The target was a DUF1311 domain-containing protein from Rhodobacterales.

Target sequence: MKGLWAVLLLIVPMPAVAQEWDCTDFAALPQQGINACLAEEYARVDAELNAVYQSVLADAQGAMPDLIRTAQRAWIPFRDAACEAEAEFMRGAPAEAALRLSCLIRLTETRTDELGYLDHGE

Starting nanobody binder, numbered sequentially along the chain: EVQLVESGGGLVQPGGSLRLSCAASGSIFSYLNMAWYRQAPGKGRELVAGITTGGSTNYADSVKGRFTISRDNAKNTLYLQMNSLRPEDTAVYYCAFSYLPPSYESLYAYWGQGTLVTVSS

Co-folded model of the target and the binder:
Amino acid sequence: MKGLWAVLLLIVPMPAVAQEWDCTDFAALPQQGINACLAEEYARVDAELNAVYQSVLADAQGAMPDLIRTAQRAWIPFRDAACEAEAEFMRGAPAEAALRLSCLIRLTETRTDELGYLDHGE
Amino acid sequence: EVQLVESGGGLVQPGGSLRLSCAASGSIFSYLNMAWYRQAPGKGRELVAGITTGGSTNYADSVKGRFTISRDNAKNTLYLQMNSLRPEDTAVYYCAFSYLPPSYESLYAYWGQGTLVTVSS
Repeated sequence: MKGLWAVLLLIVPMPAVAQEWDCTDFAALPQQGINACLAEEYARVDAELNAVYQSVLADAQGAMPDLIRTAQRAWIPFRDAACEAEAEFMRGAPAEAALRLSCLIRLTETRTDELGYLDHGE
Repeated sequence: EVQLVESGGGLVQPGGSLRLSCAASGSIFSYLNMAWYRQAPGKGRELVAGITTGGSTNYADSVKGRFTISRDNAKNTLYLQMNSLRPEDTAVYYCAFSYLPPSYESLYAYWGQGTLVTVSS
């Protein structure tokens, strides 16, 4: 009796989105769905920030590129620390991730607008 | 679990006032954007007023100057002060809470069951 089975150890990477949730109706979603839809939206607003940041850098002259890079490098750890503090109010609950993502979306949209002030068509 | 319970509805004459309350269970209250919606008989649900976590407010044009939204984070309670009430304000009023800023209209994660306001002679 050959009982030797090849055990395939599947290393499944953590999927960014495991299911297709209907993100047009949050009230119909379980918390996992709310968290997934917020993560999707954060990815979108983060991509927009990065696009604006690169555009502003490309247009900047003189000392401005280094000043903008320095400000952004300081902003990233501030964003992460601020959003960790907001998420702490729901530590250990499924809504912890939703609060962190809500904060990340808000701060990232604000930062995108602030960077836009530096790009007056120069 | 977040649960929202509206209260303060009732029958009132035109020109009267009511104050609606929305009591929230759970500690998440202070960190959400909030709104009042209403649904008149045979009509769709419409935004009445909203308030952000930062305290910024917005109002439907039909209620500006008559209604005031406010929040008390210490009591986990959202309020709607309704003055100079009109028959067209007759509706079921709902509170709603969202993780998203107001620019993401209608993406509210938590809704109350509603409280009826009737404005009639």

All structures and effects on binding described here came from computational predictions of the complex, not from measurements.

The first mutant combined Tyr108Glu and Ala109Met in the binder's CDR3, and predicted binding was greatly reduced. In the starting design, Tyr108 made a backbone-to-backbone hydrogen bond with target Ala27, while Ala109 lay just within reach of target Phe26, Ala27 and Ile34. The mutant could not be placed reliably on the target. A long methionine may have crowded the space around the alanine, or glutamate may have been a poor replacement for a ring. The starting design remained the baseline.

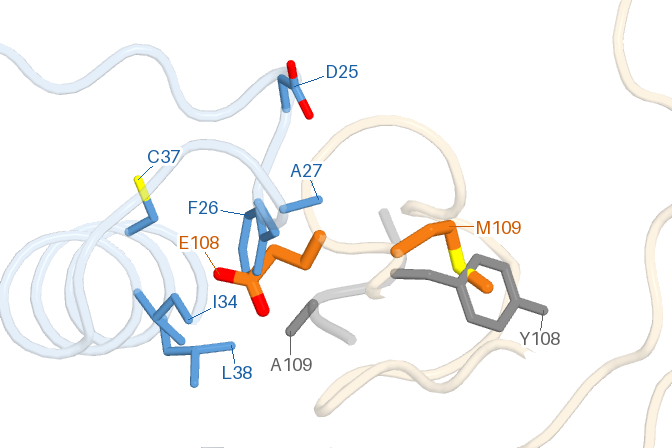
Tyr108Glu and Ala109Met laid onto the earlier pose near target Phe26, Ala27 and Ile34, with old side chains in gray, new ones in orange and target residues in blue. Only one of the repeated predictions is pictured each time, with dashes for its possible hydrogen bonds; some don't hold up in repeat predictions, and the text doesn't count them.

Tyr110Thr, at the end of CDR3, was expected to hurt binding severely. The tyrosine had only grazed target Gln31, yet with threonine no dependable pose emerged. So faint a contact did not explain the loss, although the ring may have helped support the loop. The baseline was kept.

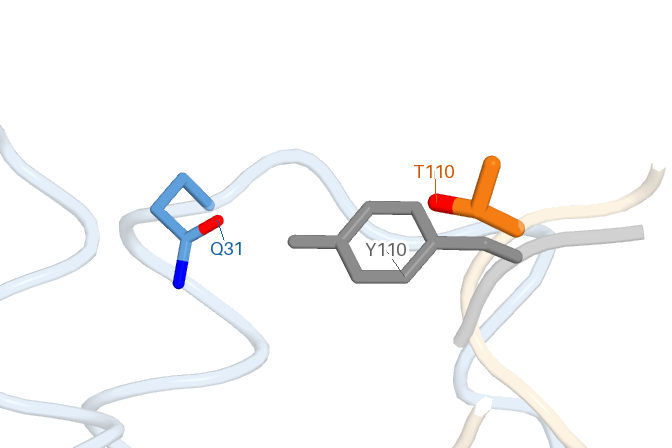
Tyr110Thr beside target Gln31.

With Tyr31Phe in CDR1, predicted affinity decreased. Tyr31 had rested against target Phe89 and Leu99, and phenylalanine, which lacks only the hydroxyl, kept these contacts and added target Glu86. Elsewhere, binder Ile28 lost touch with target Leu99, binder Leu100 with target Phe26, and binder Leu107 with target Thr24. These more distant losses may have outweighed the local fit, and the substitution was not retained.

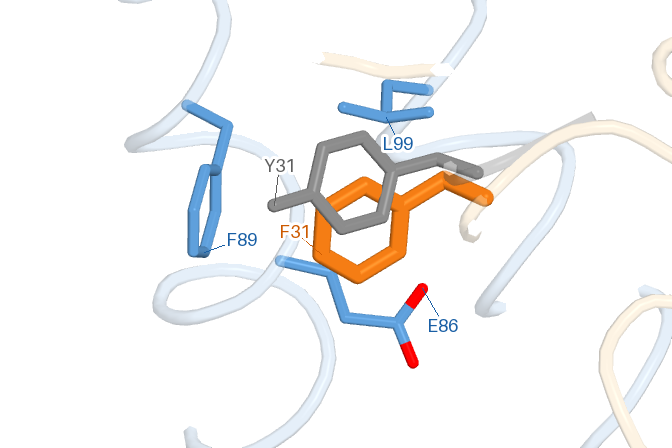
Tyr31Phe among target Glu86, Phe89 and Leu99.

Tyr31Phe together with Pro102Thr and Leu107Arg in CDR3 was predicted to boost binding. Phe31 again met target Glu86, Phe89 and Leu99, and binder position 102 had no stable contact before or after. Leu107 had lain against target Thr24 and Phe26, whereas Arg107 formed a salt bridge with target Glu41. Binder Tyr104 gave up its hydrogen bond and packing with that glutamate, and target Phe26 exchanged binder Leu100 for Ala109 as a partner.

Since Tyr31Phe alone had been unfavorable, the gain presumably required one or both CDR3 substitutions. The new charge pair was a plausible cause, though it was not tested separately. All three substitutions entered the baseline.

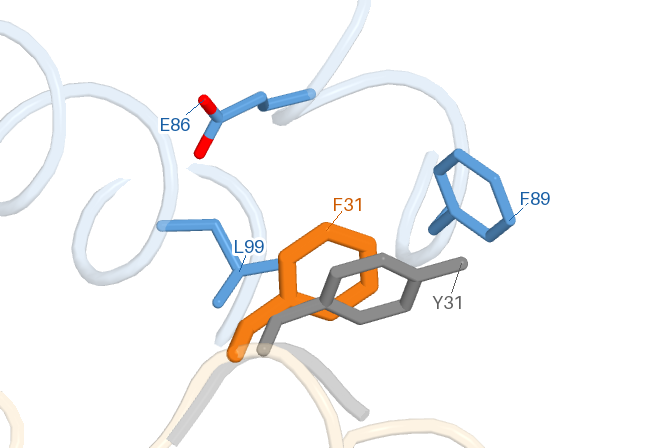
Tyr31Phe with target Glu86, Phe89 and Leu99.

The next mutant paired Thr53Tyr in CDR2 with Tyr108Val, and predicted binding was reduced. Tyr53 reached target Arg106, where threonine had made no lasting contact. Val108 formed the backbone hydrogen bond to target Ala27, whereas the baseline's Tyr108 now only brushed target Phe26 and Ala27. However, binder Ala109 came away from target Phe26. New contacts thus did not guarantee a better prediction, and both substitutions were dropped.

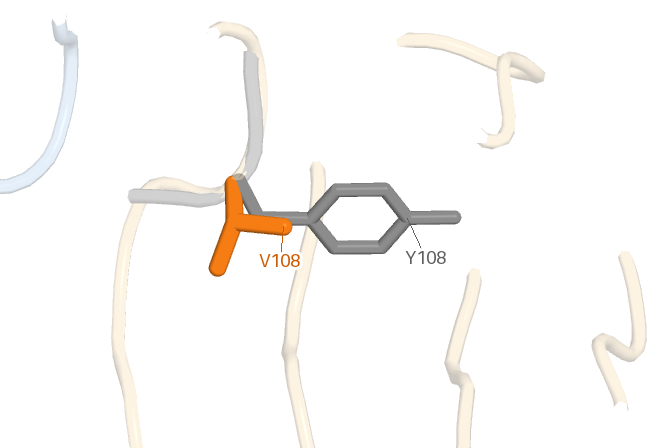
Tyr108Val, with no target residue close enough to be drawn.

Phe31Tyr, Tyr108Pro and Ala109Leu together were predicted to diminish binding sharply. No credible pose remained, leaving the baseline in place. The return to tyrosine at binder position 31 seemed the mildest change, as that residue had been accommodated at the start. Proline restricts the backbone and removes its amide hydrogen, and leucine needs more room than Ala109 had occupied against target Phe26 and Ile34. Either could have disturbed CDR3.

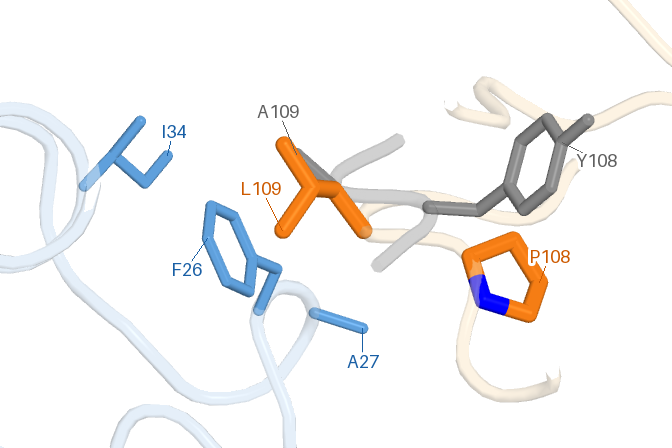
Ala109Leu and Tyr108Pro laid onto the earlier pose near target Phe26, Ala27 and Ile34.

For the combination of Leu100Phe, Arg107Tyr and Tyr110Asp, predicted affinity decreased steeply. In the baseline, Leu100 sat against target Leu38 and Ile105, Arg107 paired with target Glu41, and Tyr110 now hydrogen-bonded to target Gln31. The mutant put a bulkier ring in the hydrophobic site, removed the positive charge and replaced the tyrosine with a short acid. Its position on the target was uncertain, so no single cause could be identified, and it was set aside.

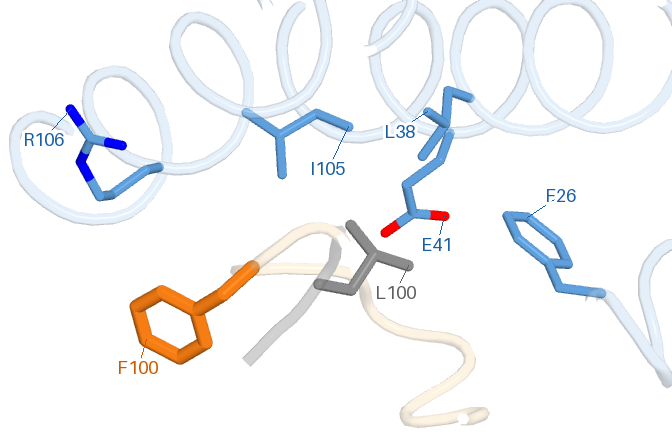
Leu100Phe near target Phe26, Leu38, Glu41 and Ile105.

Met34Lys, in the binder's CDR1, left predicted binding essentially unchanged. Neither side chain engaged the target consistently, which probably explained why the added charge mattered little. Binder Ala109 lost its contact with target Phe26 at no evident cost. The baseline kept methionine.

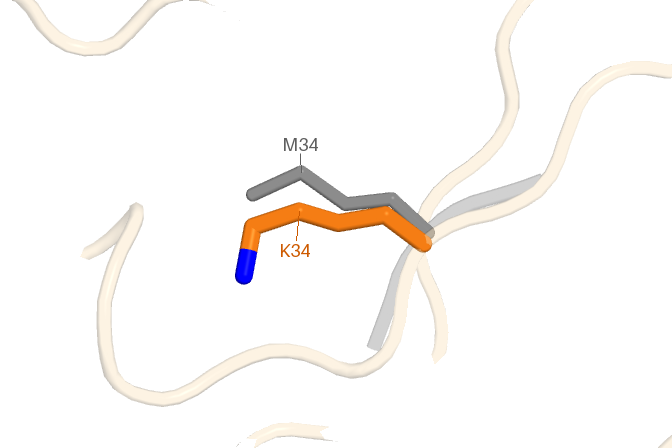
Met34Lys, with no target residue near enough to be shown.

When Gly54Ser in CDR2 was combined with Tyr104Asp in CDR3, predicted binding was improved. Neither position held a stable target contact before or after, Tyr104 having already left target Glu41. The only new feature was that binder Arg107 lay close to target Arg44, a meeting of like charges that would ordinarily be unfavorable. The contacts therefore did not account for the gain, although an acid in the loop might have offset some of that positive charge. This mutant became the baseline.

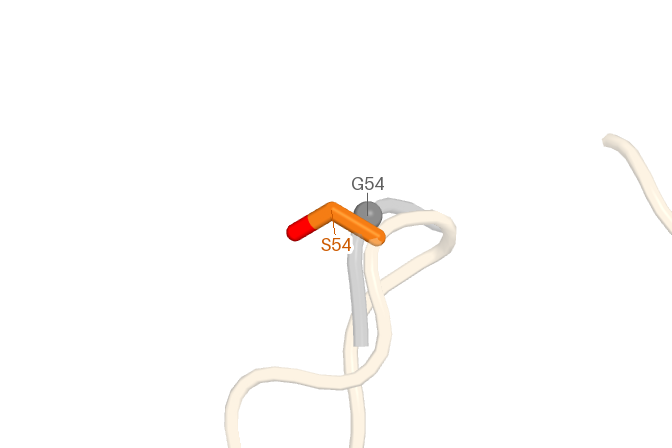
Gly54Ser, with no target residue within drawing distance.

With the reversion Ser54Gly, predicted affinity stayed about the same. Again neither residue made steady contact with the target. Because this mutant still carried Asp104, it pointed to Tyr104Asp as the source of the preceding gain. Ser54 stayed in the baseline, apparently as a neutral passenger.

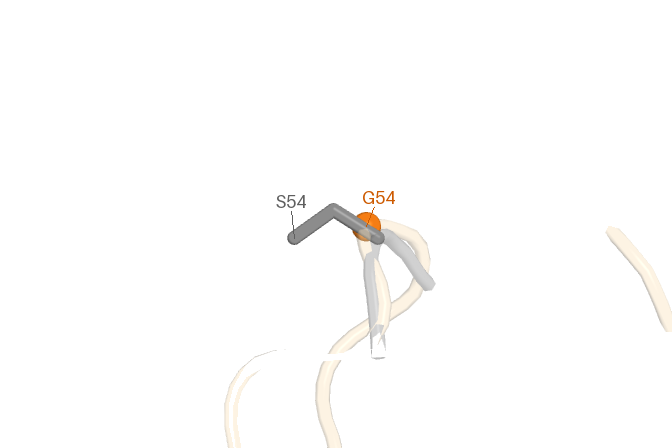
Ser54Gly, with no target residue close enough to appear.

Arg107Asp was expected to hurt binding badly. Arginine had formed the salt bridge with target Glu41 while tolerating nearby target Arg44. Aspartate paired with neither and only skimmed target Phe26, and a backbone hydrogen bond gained between binder Tyr99 and target Ser102 did not compensate. This single substitution suggested that a long, positive side chain reaching the glutamate was worth far more than relief from the like charge. Arg107 was retained.

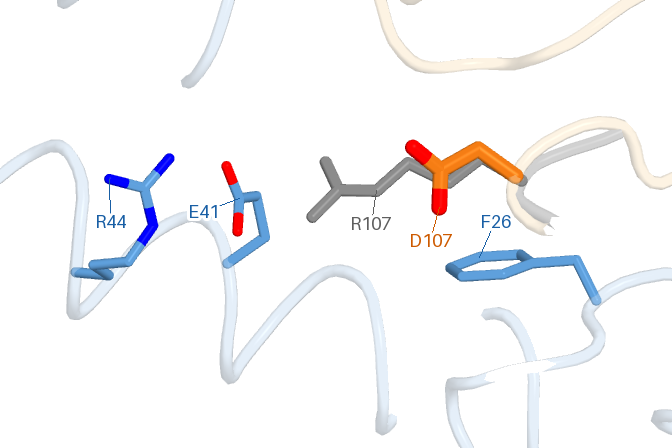
Arg107Asp near target Phe26, Glu41 and Arg44.

The aromatic exchanges Tyr108Trp and Tyr110Phe were together predicted to diminish binding. Trp108 made the backbone hydrogen bond with target Ala27, but Phe110, lacking a hydroxyl, lost the bond to target Gln31. Binder Tyr99 took over as that glutamine's partner and ceded its packing against target Ser102 to binder Leu100, while binder Ala109 left target Ile34. The missing hydroxyl or the larger tryptophan may have shifted the loop. Neither was carried forward.

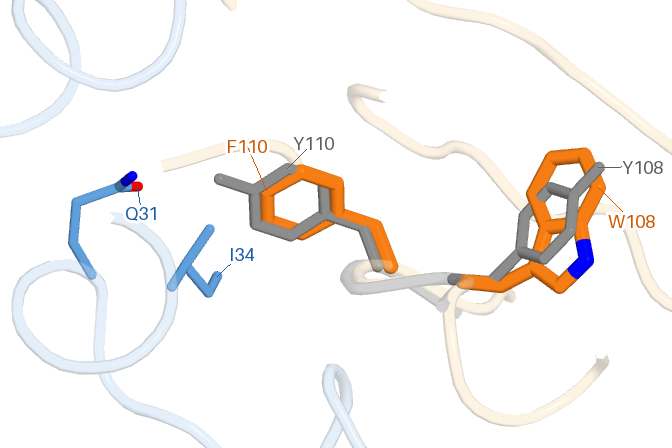
Tyr108Trp and Tyr110Phe with target Gln31 and Ile34.

Predicted affinity decreased drastically with Ser106Leu, Ala109Phe and Tyr110Trp, all in CDR3. In the baseline, Ser106 shared a backbone hydrogen bond with target Phe26, Ala109 fitted against target Phe26 and Ile34, and Tyr110 bonded to target Gln31. All three side chains grew, and the model no longer gave a trustworthy complex. Crowding was a reasonable inference, consistent with the earlier mutants that enlarged Ala109, although those too had carried other substitutions. The baseline stood.

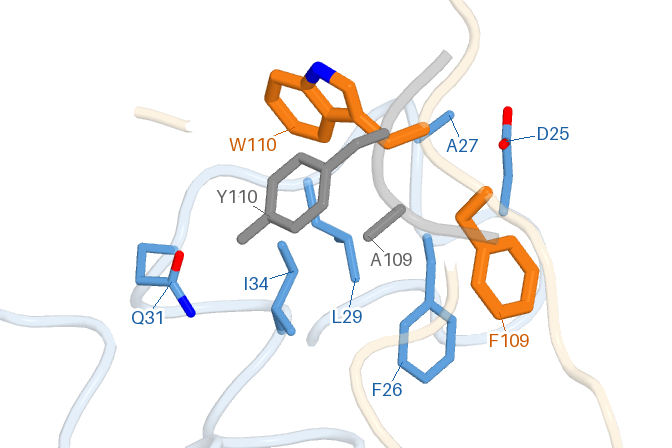
Ala109Phe and Tyr110Trp laid onto the earlier pose near target Phe26, Ala27, Gln31 and Ile34.

Tyr99His with Tyr110Leu was expected to hurt binding substantially. Binder Tyr99 had spanned target Ile34, Leu38, Ala98, Leu99 and Ser102, a largely nonpolar helical surface. The smaller, more polar histidine retained only Leu38 and Ala98. Leu110 could not hydrogen-bond to target Gln31, and binder Ala109 slipped off target Ile34. Binder Tyr108 regained its backbone bond with target Ala27, but the thinner packing and lost polar contact probably counted for more. The baseline kept both tyrosines.

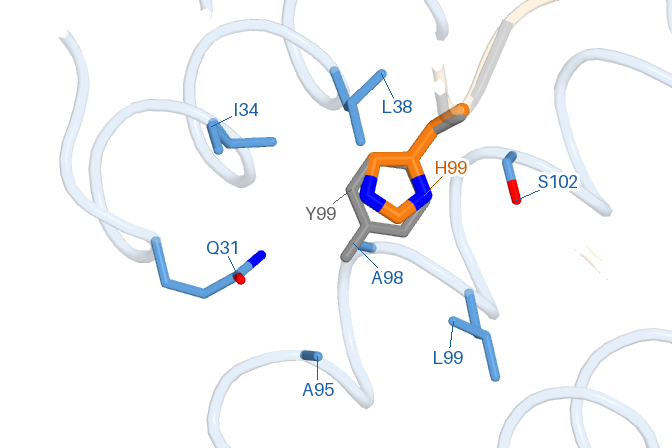
Tyr99His among target Ile34, Leu38, Ala98, Leu99 and Ser102.

Phe31Ile reduced predicted binding. Isoleucine still touched target Phe89 and Leu99 but no longer reached target Glu86. In CDR3, Leu100 replaced Tyr99 against target Ser102, Arg107 gained contact with target Phe26, and Ala109 lost target Ile34. A flat aromatic ring appeared to suit this site better than a branched aliphatic chain, perhaps also helping to hold the neighboring loop in place. Phe31 remained.

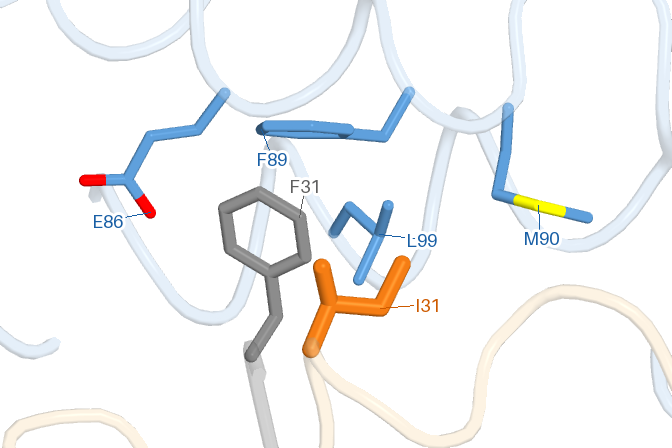
Phe31Ile near target Glu86, Phe89, Met90 and Leu99.

Pro101Ser, in CDR3, was expected to help binding. Neither proline nor serine had a persistent target contact, so the effect was probably indirect. Binder Tyr99 gained a backbone hydrogen bond to target Ser102 and binder Arg107 settled against target Phe26, although binder Ile28 lost target Met90. Removing proline's rigid ring may have let the loop seat its contacting residues better. The substitution joined the baseline.

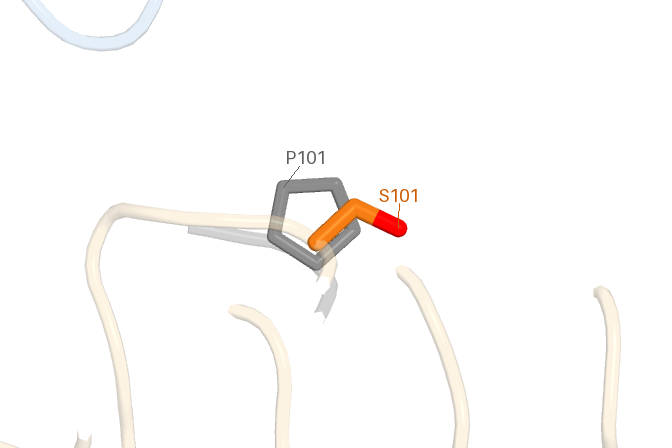
Pro101Ser, with no target residue close enough to be drawn.

With Phe31Ser, Tyr99Asp and Tyr110Lys, predicted binding was severely reduced. The mutant removed the ring lying on target Phe89 and Leu99, put a charge at the nonpolar surface around target Ile34 and Leu38, and replaced the partner of target Gln31. No convincing pose was found. The loss of aromatic packing was a likely cause, though the individual effects could not be separated, and the mutant was discarded.

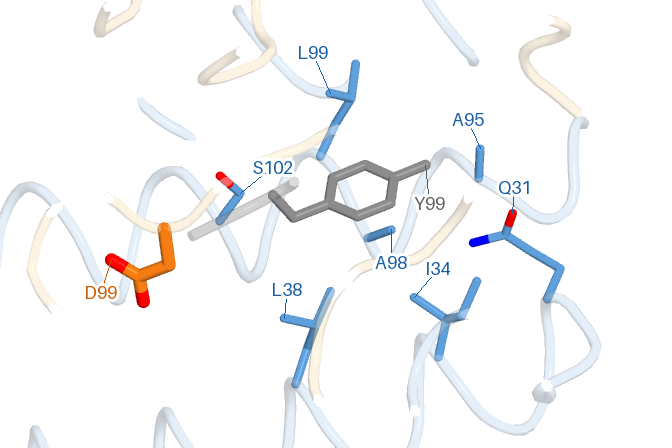
Tyr99Asp laid onto the earlier pose near target Ile34, Leu38, Ala98, Leu99 and Ser102.

The best design overall was the baseline reached with Pro101Ser, which also carried Tyr31Phe, Gly54Ser, Pro102Thr, Tyr104Asp and Leu107Arg. Its predicted binding was greatly improved over the start, and its interface was modelled with confidence.

Final binder sequence: EVQLVESGGGLVQPGGSLRLSCAASGSIFSFLNMAWYRQAPGKGRELVAGITTSGSTNYADSVKGRFTISRDNAKNTLYLQMNSLRPEDTAVYYCAFSYLSTSDESRYAYWGQGTLVTVSS

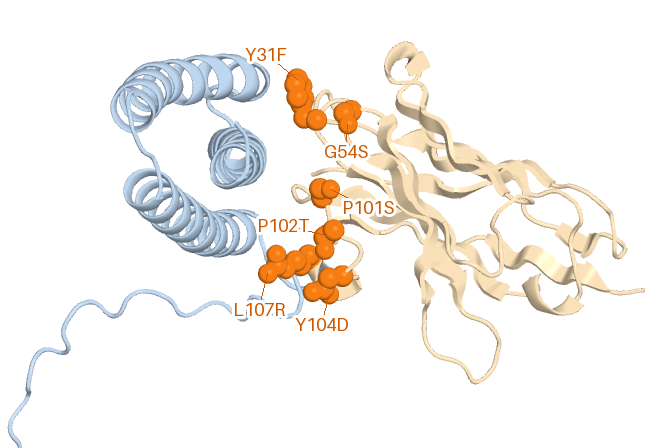
The whole final complex, with the target in pale blue, the binder in pale orange and side chains that differ from the start as orange spheres.

Taken together, the predictions favored a binder that covered the target's nonpolar helical surface with CDR3, supported by CDR1. Binder Tyr99 supplied a large ring across target Ile34, Leu38, Ala98, Leu99 and Ser102, and binder Leu100 an aliphatic chain against target Leu38 and Ile105. Binder position 31 favored an aromatic residue against target Phe89 and Leu99, with binder Ile28 also touching that leucine. Phenylalanine was adopted at position 31 only alongside changes in CDR3.

The favored polar contacts were a salt bridge from binder Arg107 to target Glu41, a hydrogen bond from binder Tyr110 to target Gln31, and backbone bonds from binder Ser106 to target Phe26 and binder Tyr99 to target Ser102. Without touching the target steadily, serine at binder position 101 and probably aspartate at 104 also improved predicted binding.

The clearest changes to avoid were an acid at binder position 107, threonine at 110 and isoleucine at 31. Predicted binding also fell whenever Tyr99 or Tyr108 was replaced or Ala109 was enlarged, though always in combination with other substitutions. The predictions therefore favored keeping the CDR3 tyrosines, a positive side chain facing target Glu41 and a small one against target Ile34.